Nanobody substitutions against holo-[acyl-carrier-protein] synthase

Target, holo-[acyl-carrier-protein] synthase from Spirochaetia: MILGLGTDIVENKRIARIFKRHGRHFLERIFTEEEIEYCLSHQDPVPYLAARFAVKEAAVKALNIRERIGLLYRDIEVAGRVYGKKKLRLNGRAGDIAENLGVKHHHLSLTHSDDLSVAVVIFES

Starting nanobody (VHH): QLQLVESGGGLVQAGGSMRLSCAASRNIDYMDFGWHRQAPGKQRELVAKILLKGTEYADSVKGRFTISRDNTKNTVYLQMNSLKVEDTAVYYCAAFDFLRETTYWGQGTQVTVSS

Modelled complex:
């Protein structure tokens, strides 16, 4: 049974501007070290960073989280360096909410163009 | 729109202690936080910052003040010990939102230290 679905769209230039001004300090507030290492391994890391930010926002929507108190962006992680399939890891408050909802399976799709990054997240029982 | 509300200020005797609170209206976990103060006729000065990794204090308060945060309550605290008359000021909390590139300020709370 589908327990939740979320989508989000992020402008790549917004992430580019913030990253240019604040550097790694910005990245560390939002992304895990694993996500940062993966994204920075690309010649242009911005679309990859924006896509992962879109995943985090999509996951929040899919969990129907109305109050973000205690919710860390880093607790919603896109994992997997293996070709093809990206996996979602939920820790902290996000993990607790998913467990309380009875989430057993999750599905993640993300893509980007030059201008935009898009993510879809589905949680199933 | 982020709103910050300070509380806990008031009158205290020199040598005493006081804890200030700053409650935020929405998620602040990805933001940096600071406490500032402004005494009459003086410029606003940084008192303490809490960052992702570590804290910073003004030399004048180091060892006496402690900044902390409770992410479950979306609240930041300033524990002030061994208070001096020189600590008398309006205390402001500030939040730095990297996603919006904006600093949000509270309205301030008066702390008065009497001898």
């Amino acid at each position: 049974m589908i327990l939740g679905l979320g989508t989000d769209i992020v402008e790549n230039k917004r992430i580019a501007r913030i990253f240019k001004r604040h550097g790694r300090h910005f990245l560390e507030r939002i992304f895990t070290e694993e996500e940062i290492e993966y994204c920075l391994s690309h010649q242009d890391p911005v679309p990859y960073l924006a896509a992962r930010f879109a995943v985090k926002e999509a996951a929040v929507k899919a969990l129907n989280i109305r109050e973000r108190i205690g919710l860390l962006y880093r607790d919603i992680e896109v994992a997997g360096r293996v070709y093809g399939k990206k996996k979602l890891r939920l820790n902290g408050r996000a993990g607790d909410i998913a467990e309380n909802l009875g989430v057993k399976h999750h599905h993640l799709s993300l893509t980007h163009s030059d201008d935009l990054s898009v993510a879809v997240v589905i949680f199933e029982s | 729109q982020l709103q910050l509300v300070e509380s806990g200020g008031g009158l205290v005797q020199a040598g005493g202690s006081m804890r200030l609170s700053c409650a935020a209206s929405r998620n602040i976990d990805y933001m940096d936080f600071g406490w500032h103060r402004q005494a009459p006729g003086k410029q606003r000065e940084l008192v303490a910052k809490i960052l992702l990794k570590g804290t910073e204090y003004a030399d004048s308060v180091k060892g006496r003040f402690t900044i902390s945060r409770d992410n479950t309550k979306n609240t930041v605290y300033l524990q002030m010990n061994s208070l001096k008359v020189e600590d008398t000021a309006v205390y402001y909390c500030a939040a730095f939102d990297f996603l919006r590139e904006t600093t949000y300020w509270g309205q301030g709370t008066q702390v008065t230290v009497s001898s």

The site on the target was mostly helical and rich in arginine. It included Arg14, Arg17, Arg21, Arg29 and Arg74, along with His22, His25 and the acidic Glu28 and Glu33. Ile18, Phe26, Ile30, Phe53 and Tyr73 supplied hydrophobic surface, and a loop ran from Arg68 to Leu72. Residues were numbered sequentially along each chain, with no antibody scheme. All structures and effects on binding were computational predictions, and none was measured.

The first design changed leucine 52 to alanine in the binder's CDR2, and the calculation favored it over the start. Alanine lay against the target's Glu28 and Arg29, as leucine had, and the binder's neighboring Lys53 gained a contact with Glu28. The smaller side chain may have let the loop settle more easily against the helix. This became the running best.

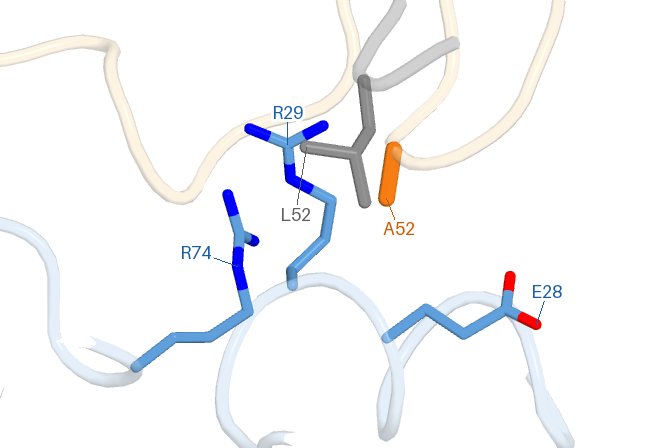
Leucine 52 to alanine, with the old side chain in gray, the new one in orange and the target's Glu28, Arg29 and Arg74 in blue. In every panel, a dashed line is a polar contact in that particular model; the text follows the consensus of the predictions, so the two can differ.

In CDR3, phenylalanine 96 to tryptophan was disfavored against the running best. Both rings rested on the target's His22, so the contacts did not explain the difference, though the larger indole may have been harder to accommodate.

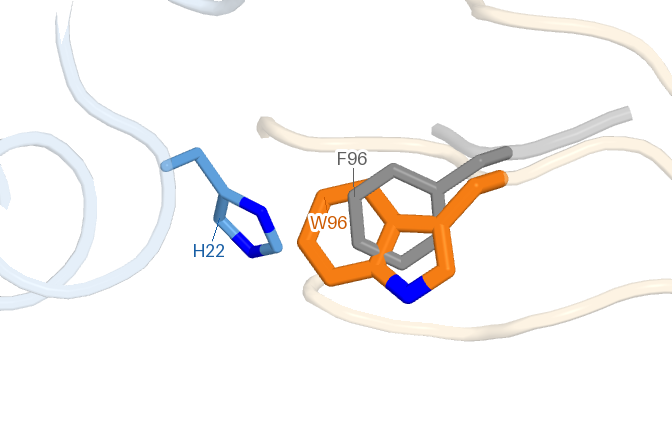
Phenylalanine 96 to tryptophan, beside the target's His22.

Changing tyrosine 30 to lysine in CDR1 made little difference to the calculation. Tyrosine had touched the target's Ile30 and Tyr73, whereas lysine reached only Tyr73. Its aliphatic stem may have stood in adequately for the ring. Tyr30 was retained.

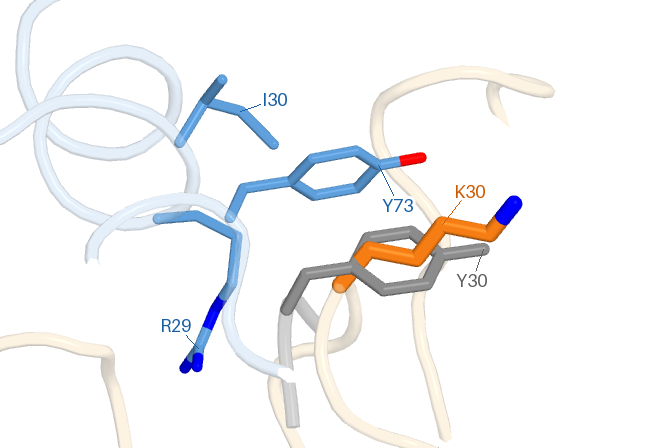
Tyrosine 30 to lysine, with the target's Arg29, Ile30 and Tyr73.

The substitution of phenylalanine 98 to tyrosine in CDR3 was favored. Either ring sat among the target's His22, His25, Phe26 and Arg29. The added hydroxyl may have suited these partly polar surroundings, although no new hydrogen bond appeared. Tyr98 joined Ala52 in the running best.

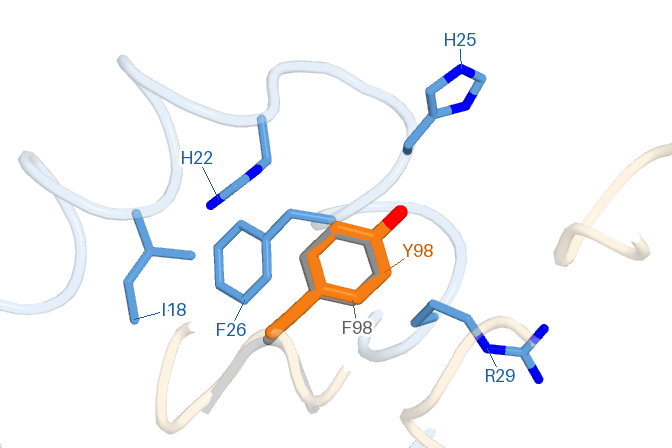
Phenylalanine 98 to tyrosine, among the target's Ile18, His22, His25, Phe26 and Arg29.

Next came aspartate 29 to glycine in CDR1, which the calculation favored. Glycine gave up aspartate's contact with the target's Leu72 and its hydrogen bond to the Tyr73 backbone, but kept its own backbone hydrogen bond to the target's Arg29. The binder's Asn27 gained hydrogen bonds to the target backbone at Gly70 and Leu71. Glycine's small size and flexibility plausibly helped CDR1 fit against that loop. Gly29 was carried forward.

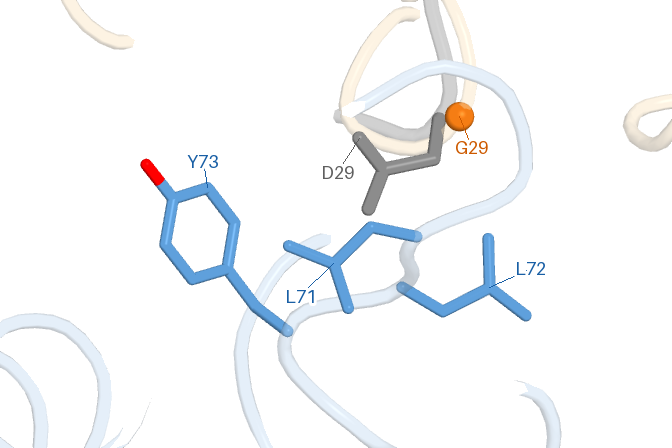
Aspartate 29 to glycine, near the target's Leu71, Leu72 and Tyr73.

A design with tyrosine 98 to methionine was strongly disfavored. Methionine touched the same target residues, His22, His25, Phe26 and Arg29. Elsewhere the binder's polar contacts shifted: Asn27 and Leu51 lost hydrogen bonds to the target's Gly70 and Arg29, while Asp32 gained one to His25. With both aromatic residues having fitted here, the likeliest reading was that a flat ring filled this space better than a flexible chain.

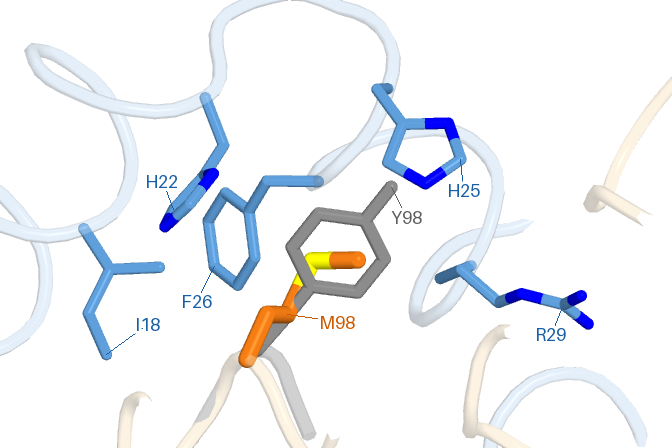
Tyrosine 98 to methionine, among the target's Ile18, His22, His25, Phe26 and Arg29.

Alanine 52 to histidine was disfavored by the calculation. Histidine kept the contacts with the target's Glu28 and Arg29 and added a hydrogen bond to Arg74. However, the backbones of the binder's Met31 and Leu51 lost their hydrogen bonds to Arg29, suggesting that the extra bulk disturbed the fit around that arginine.

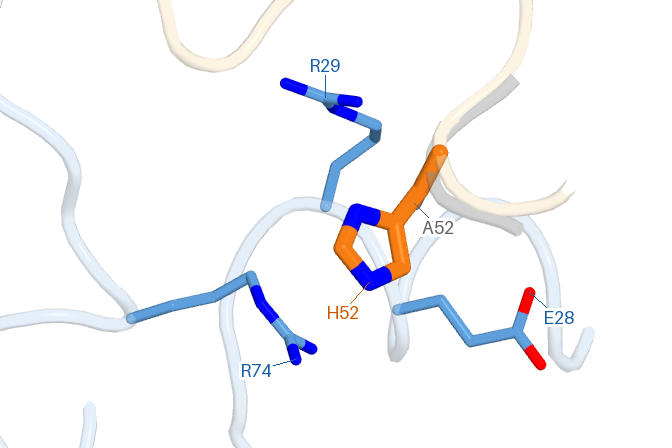
Alanine 52 to histidine, with the target's Glu28, Arg29 and Arg74.

At the same position, alanine 52 to phenylalanine was also disfavored. The ring extended the packing from the target's Glu28 and Arg29 to Arg74. The binder's Lys53 gained a salt bridge to Glu28 but stopped packing against Glu33, and Leu51 again lost its backbone bond to Arg29. Polar and nonpolar rings had fared alike, which pointed to size as the problem.

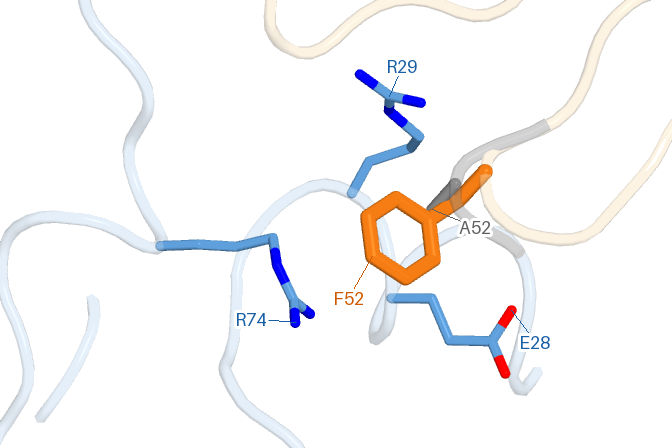
Alanine 52 to phenylalanine, with the target's Glu28, Arg29 and Arg74.

Shortening glutamate 101 to aspartate in CDR3 gave a design that the calculation disfavored. Glutamate had formed salt bridges with the target's Arg17 and Arg21, lain against Ile18 and hydrogen-bonded to His22. Aspartate kept only Arg21 and His22, and the binder's Gly29 and Leu51 lost their backbone bonds to the target's Arg29. Since the charge was unchanged, reach probably mattered.

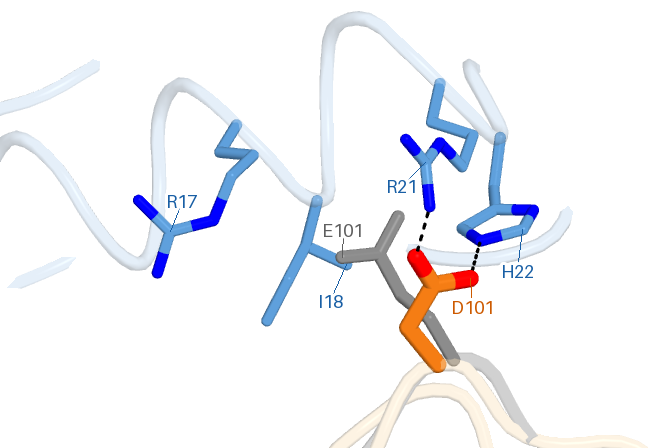
Glutamate 101 to aspartate, with the target's Arg17, Ile18, Arg21 and His22.

Leucine 99 to phenylalanine, also in CDR3, was neither favored nor disfavored. Leucine had contacted the target's Phe53 and Tyr73, while phenylalanine met Ile18, Phe26, Ile30 and Phe53. The binder's Glu101 lost its contact with Ile18, and Leu51 its bond to Arg29. The wider hydrophobic contact may simply have balanced these losses, and Leu99 stayed.

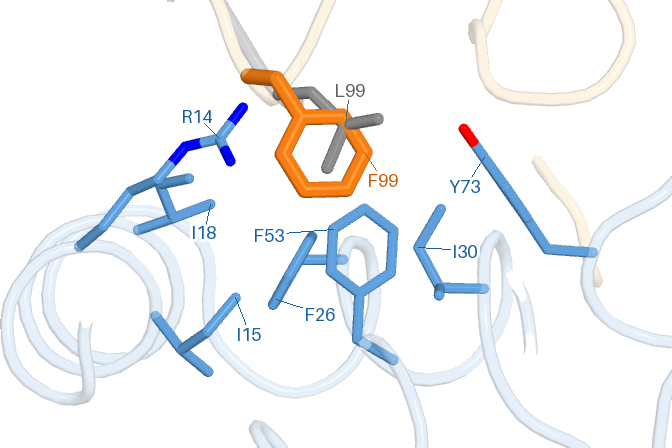
Leucine 99 to phenylalanine, among the target's Ile18, Phe26, Ile30, Phe53 and Tyr73.

Back in CDR1, glycine 29 to tryptophan was heavily disfavored. The indole spread over the target's Arg68, Leu71, Leu72 and Tyr73, but the backbone bond to the target's Arg29 disappeared. The binder's Asn27 also lost its contact with Ile69 and its hydrogen bonds to Gly70 and Leu71. The large side chain probably displaced CDR1 from its fit along the loop, consistent with the earlier preference for glycine over aspartate.

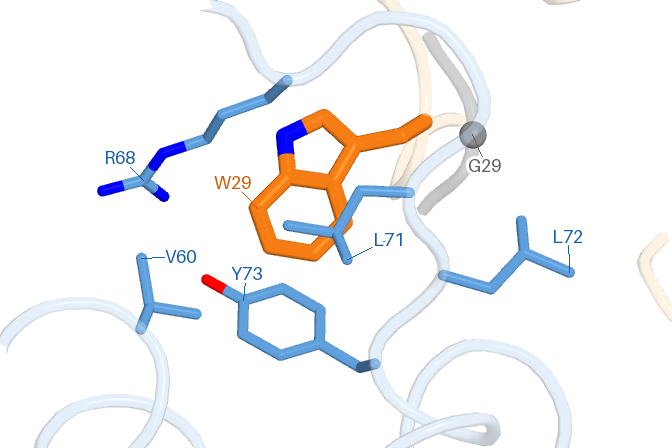
Glycine 29 to tryptophan, with the target's Arg68, Leu71, Leu72 and Tyr73.

With lysine 53 to arginine in CDR2, the result was essentially unchanged. Both residues lay against the target's Glu28 and formed a salt bridge with Glu33, so either long, positive side chain appeared to serve. The running best kept Lys53.

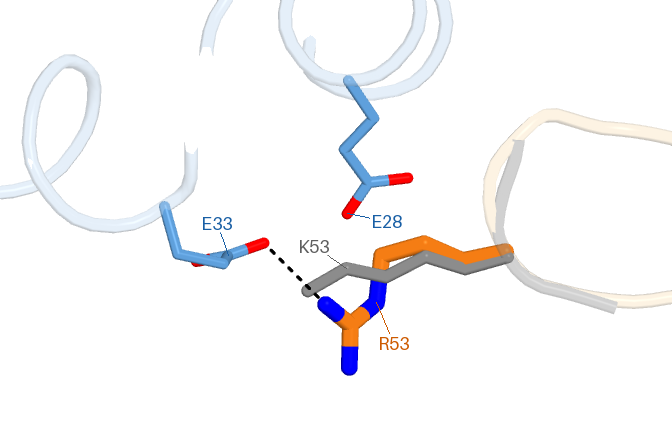
Lysine 53 to arginine, beside the target's Glu28 and Glu33.

Another design changed alanine 52 to isoleucine, and the calculation disfavored it. Isoleucine touched the target's Arg74 as well as Glu28 and Arg29. The binder's Lys53 gained a salt bridge to Glu28, while Leu51 lost its backbone bond to Arg29. Alanine had now been preferred to leucine, histidine, phenylalanine and isoleucine, suggesting limited room for any bulky side chain.

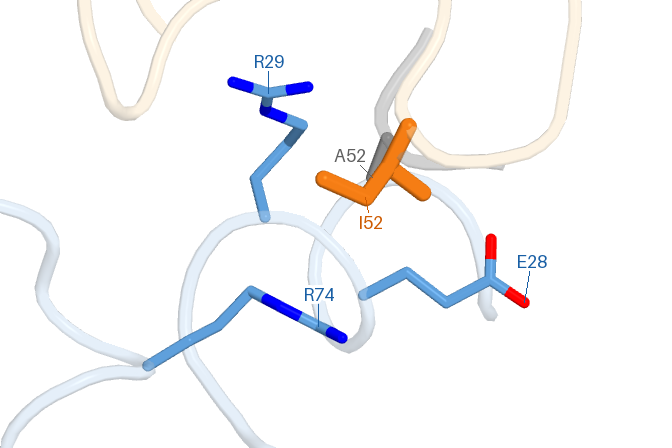
Alanine 52 to isoleucine, with the target's Glu28, Arg29 and Arg74.

Leucine 51 to threonine in CDR2 came out about level with the running best. Threonine only grazed the target's Arg29, and the backbone bonds to that arginine from binder positions 31 and 51 were lost. New contacts may have compensated, with the binder's Tyr30 meeting Ile30, Asp32 packing against Arg29 and Lys53 forming a salt bridge to Glu28. The substitution was not kept.

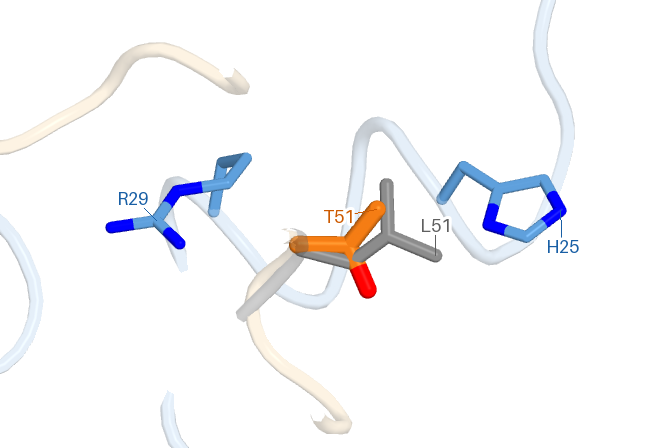
Leucine 51 to threonine, near the target's His25 and Arg29.

Changing aspartate 32 to tryptophan in CDR1 was strongly disfavored by the calculation. Aspartate had formed a salt bridge with the target's Arg29. The variant could not be placed reliably on the target, so its contacts were unknown. Loss of the charge pair, added bulk or both could have been responsible.

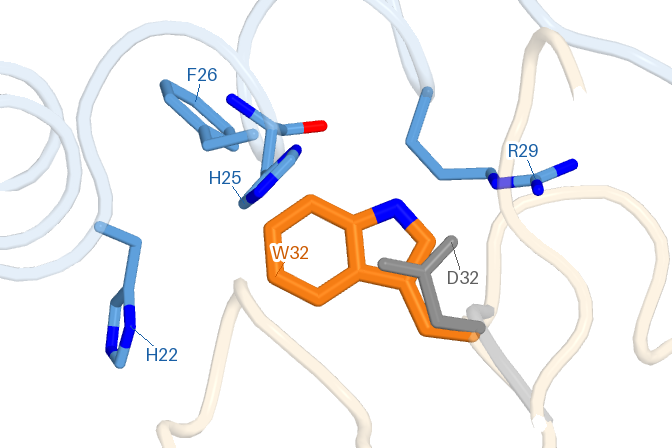
Aspartate 32 to tryptophan, laid onto the earlier design's pose, with the target's His22, His25, Phe26 and Arg29.

In CDR3, phenylalanine 96 to threonine had no clear effect. Threonine hardly reached the target's His22, where the ring had rested. The binder's Glu101 gained packing against Arg17 but lost its hydrogen bond to His22, and Gly29 and Leu51 lost their backbone bonds to the target's Arg29. The ring seemed dispensable, but the running best stayed as it was.

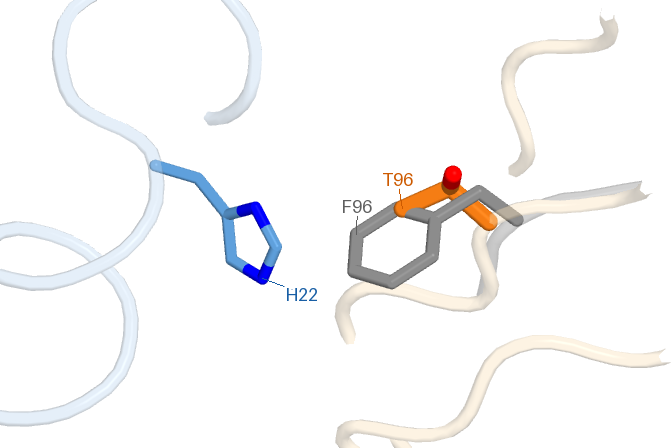
Phenylalanine 96 to threonine, beside the target's His22.

Phenylalanine 96 to isoleucine was favored by the calculation and became the running best. Isoleucine only brushed the target's His22, and the shifts elsewhere matched those with threonine, so the contacts did not explain its advantage. A moderately sized hydrophobic residue may have suited the position better than an aromatic ring or the smaller, polar threonine.

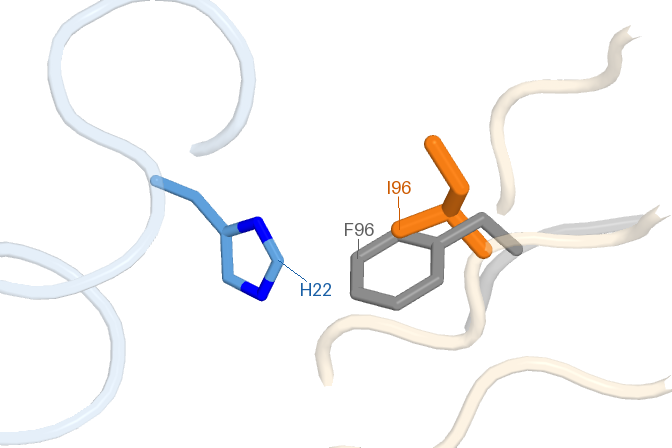
Phenylalanine 96 to isoleucine, beside the target's His22.

The best design overall combined aspartate 29 to glycine, leucine 52 to alanine, phenylalanine 96 to isoleucine and phenylalanine 98 to tyrosine. It was strongly favored over the start, and its interface was predicted with confidence.

Final nanobody: QLQLVESGGGLVQAGGSMRLSCAASRNIGYMDFGWHRQAPGKQRELVAKILAKGTEYADSVKGRFTISRDNTKNTVYLQMNSLKVEDTAVYYCAAIDYLRETTYWGQGTQVTVSS

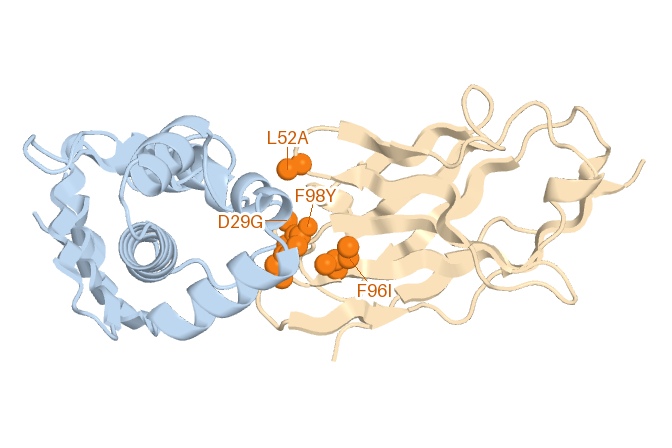
The final complex, with the target in pale blue, the binder in pale orange and the side chains that differ from the start as orange spheres.

Overall, the predictions favored a binder that surrounded the target's Arg29 with an acidic Asp32, a backbone hydrogen bond from Met31 and an aromatic ring at position 98, preferably tyrosine, which also met His22, His25 and Phe26. They favored glutamate at binder position 101, long enough to reach the target's Arg17. A hydrophobic leucine or phenylalanine at 99 covered the target's Phe53, and either lysine or arginine at 53 paired with its Glu33.

Around these contacts, the predictions preferred compact binder residues: glycine at 29, alanine at 52 and isoleucine at 96. Positions 30 and 51 tolerated the one alternative tried at each. The changes to avoid were bulk at 29 or 52, even when it touched more of the target, tryptophan at 32 or 96, methionine in place of the ring at 98, and a shorter acid at 101.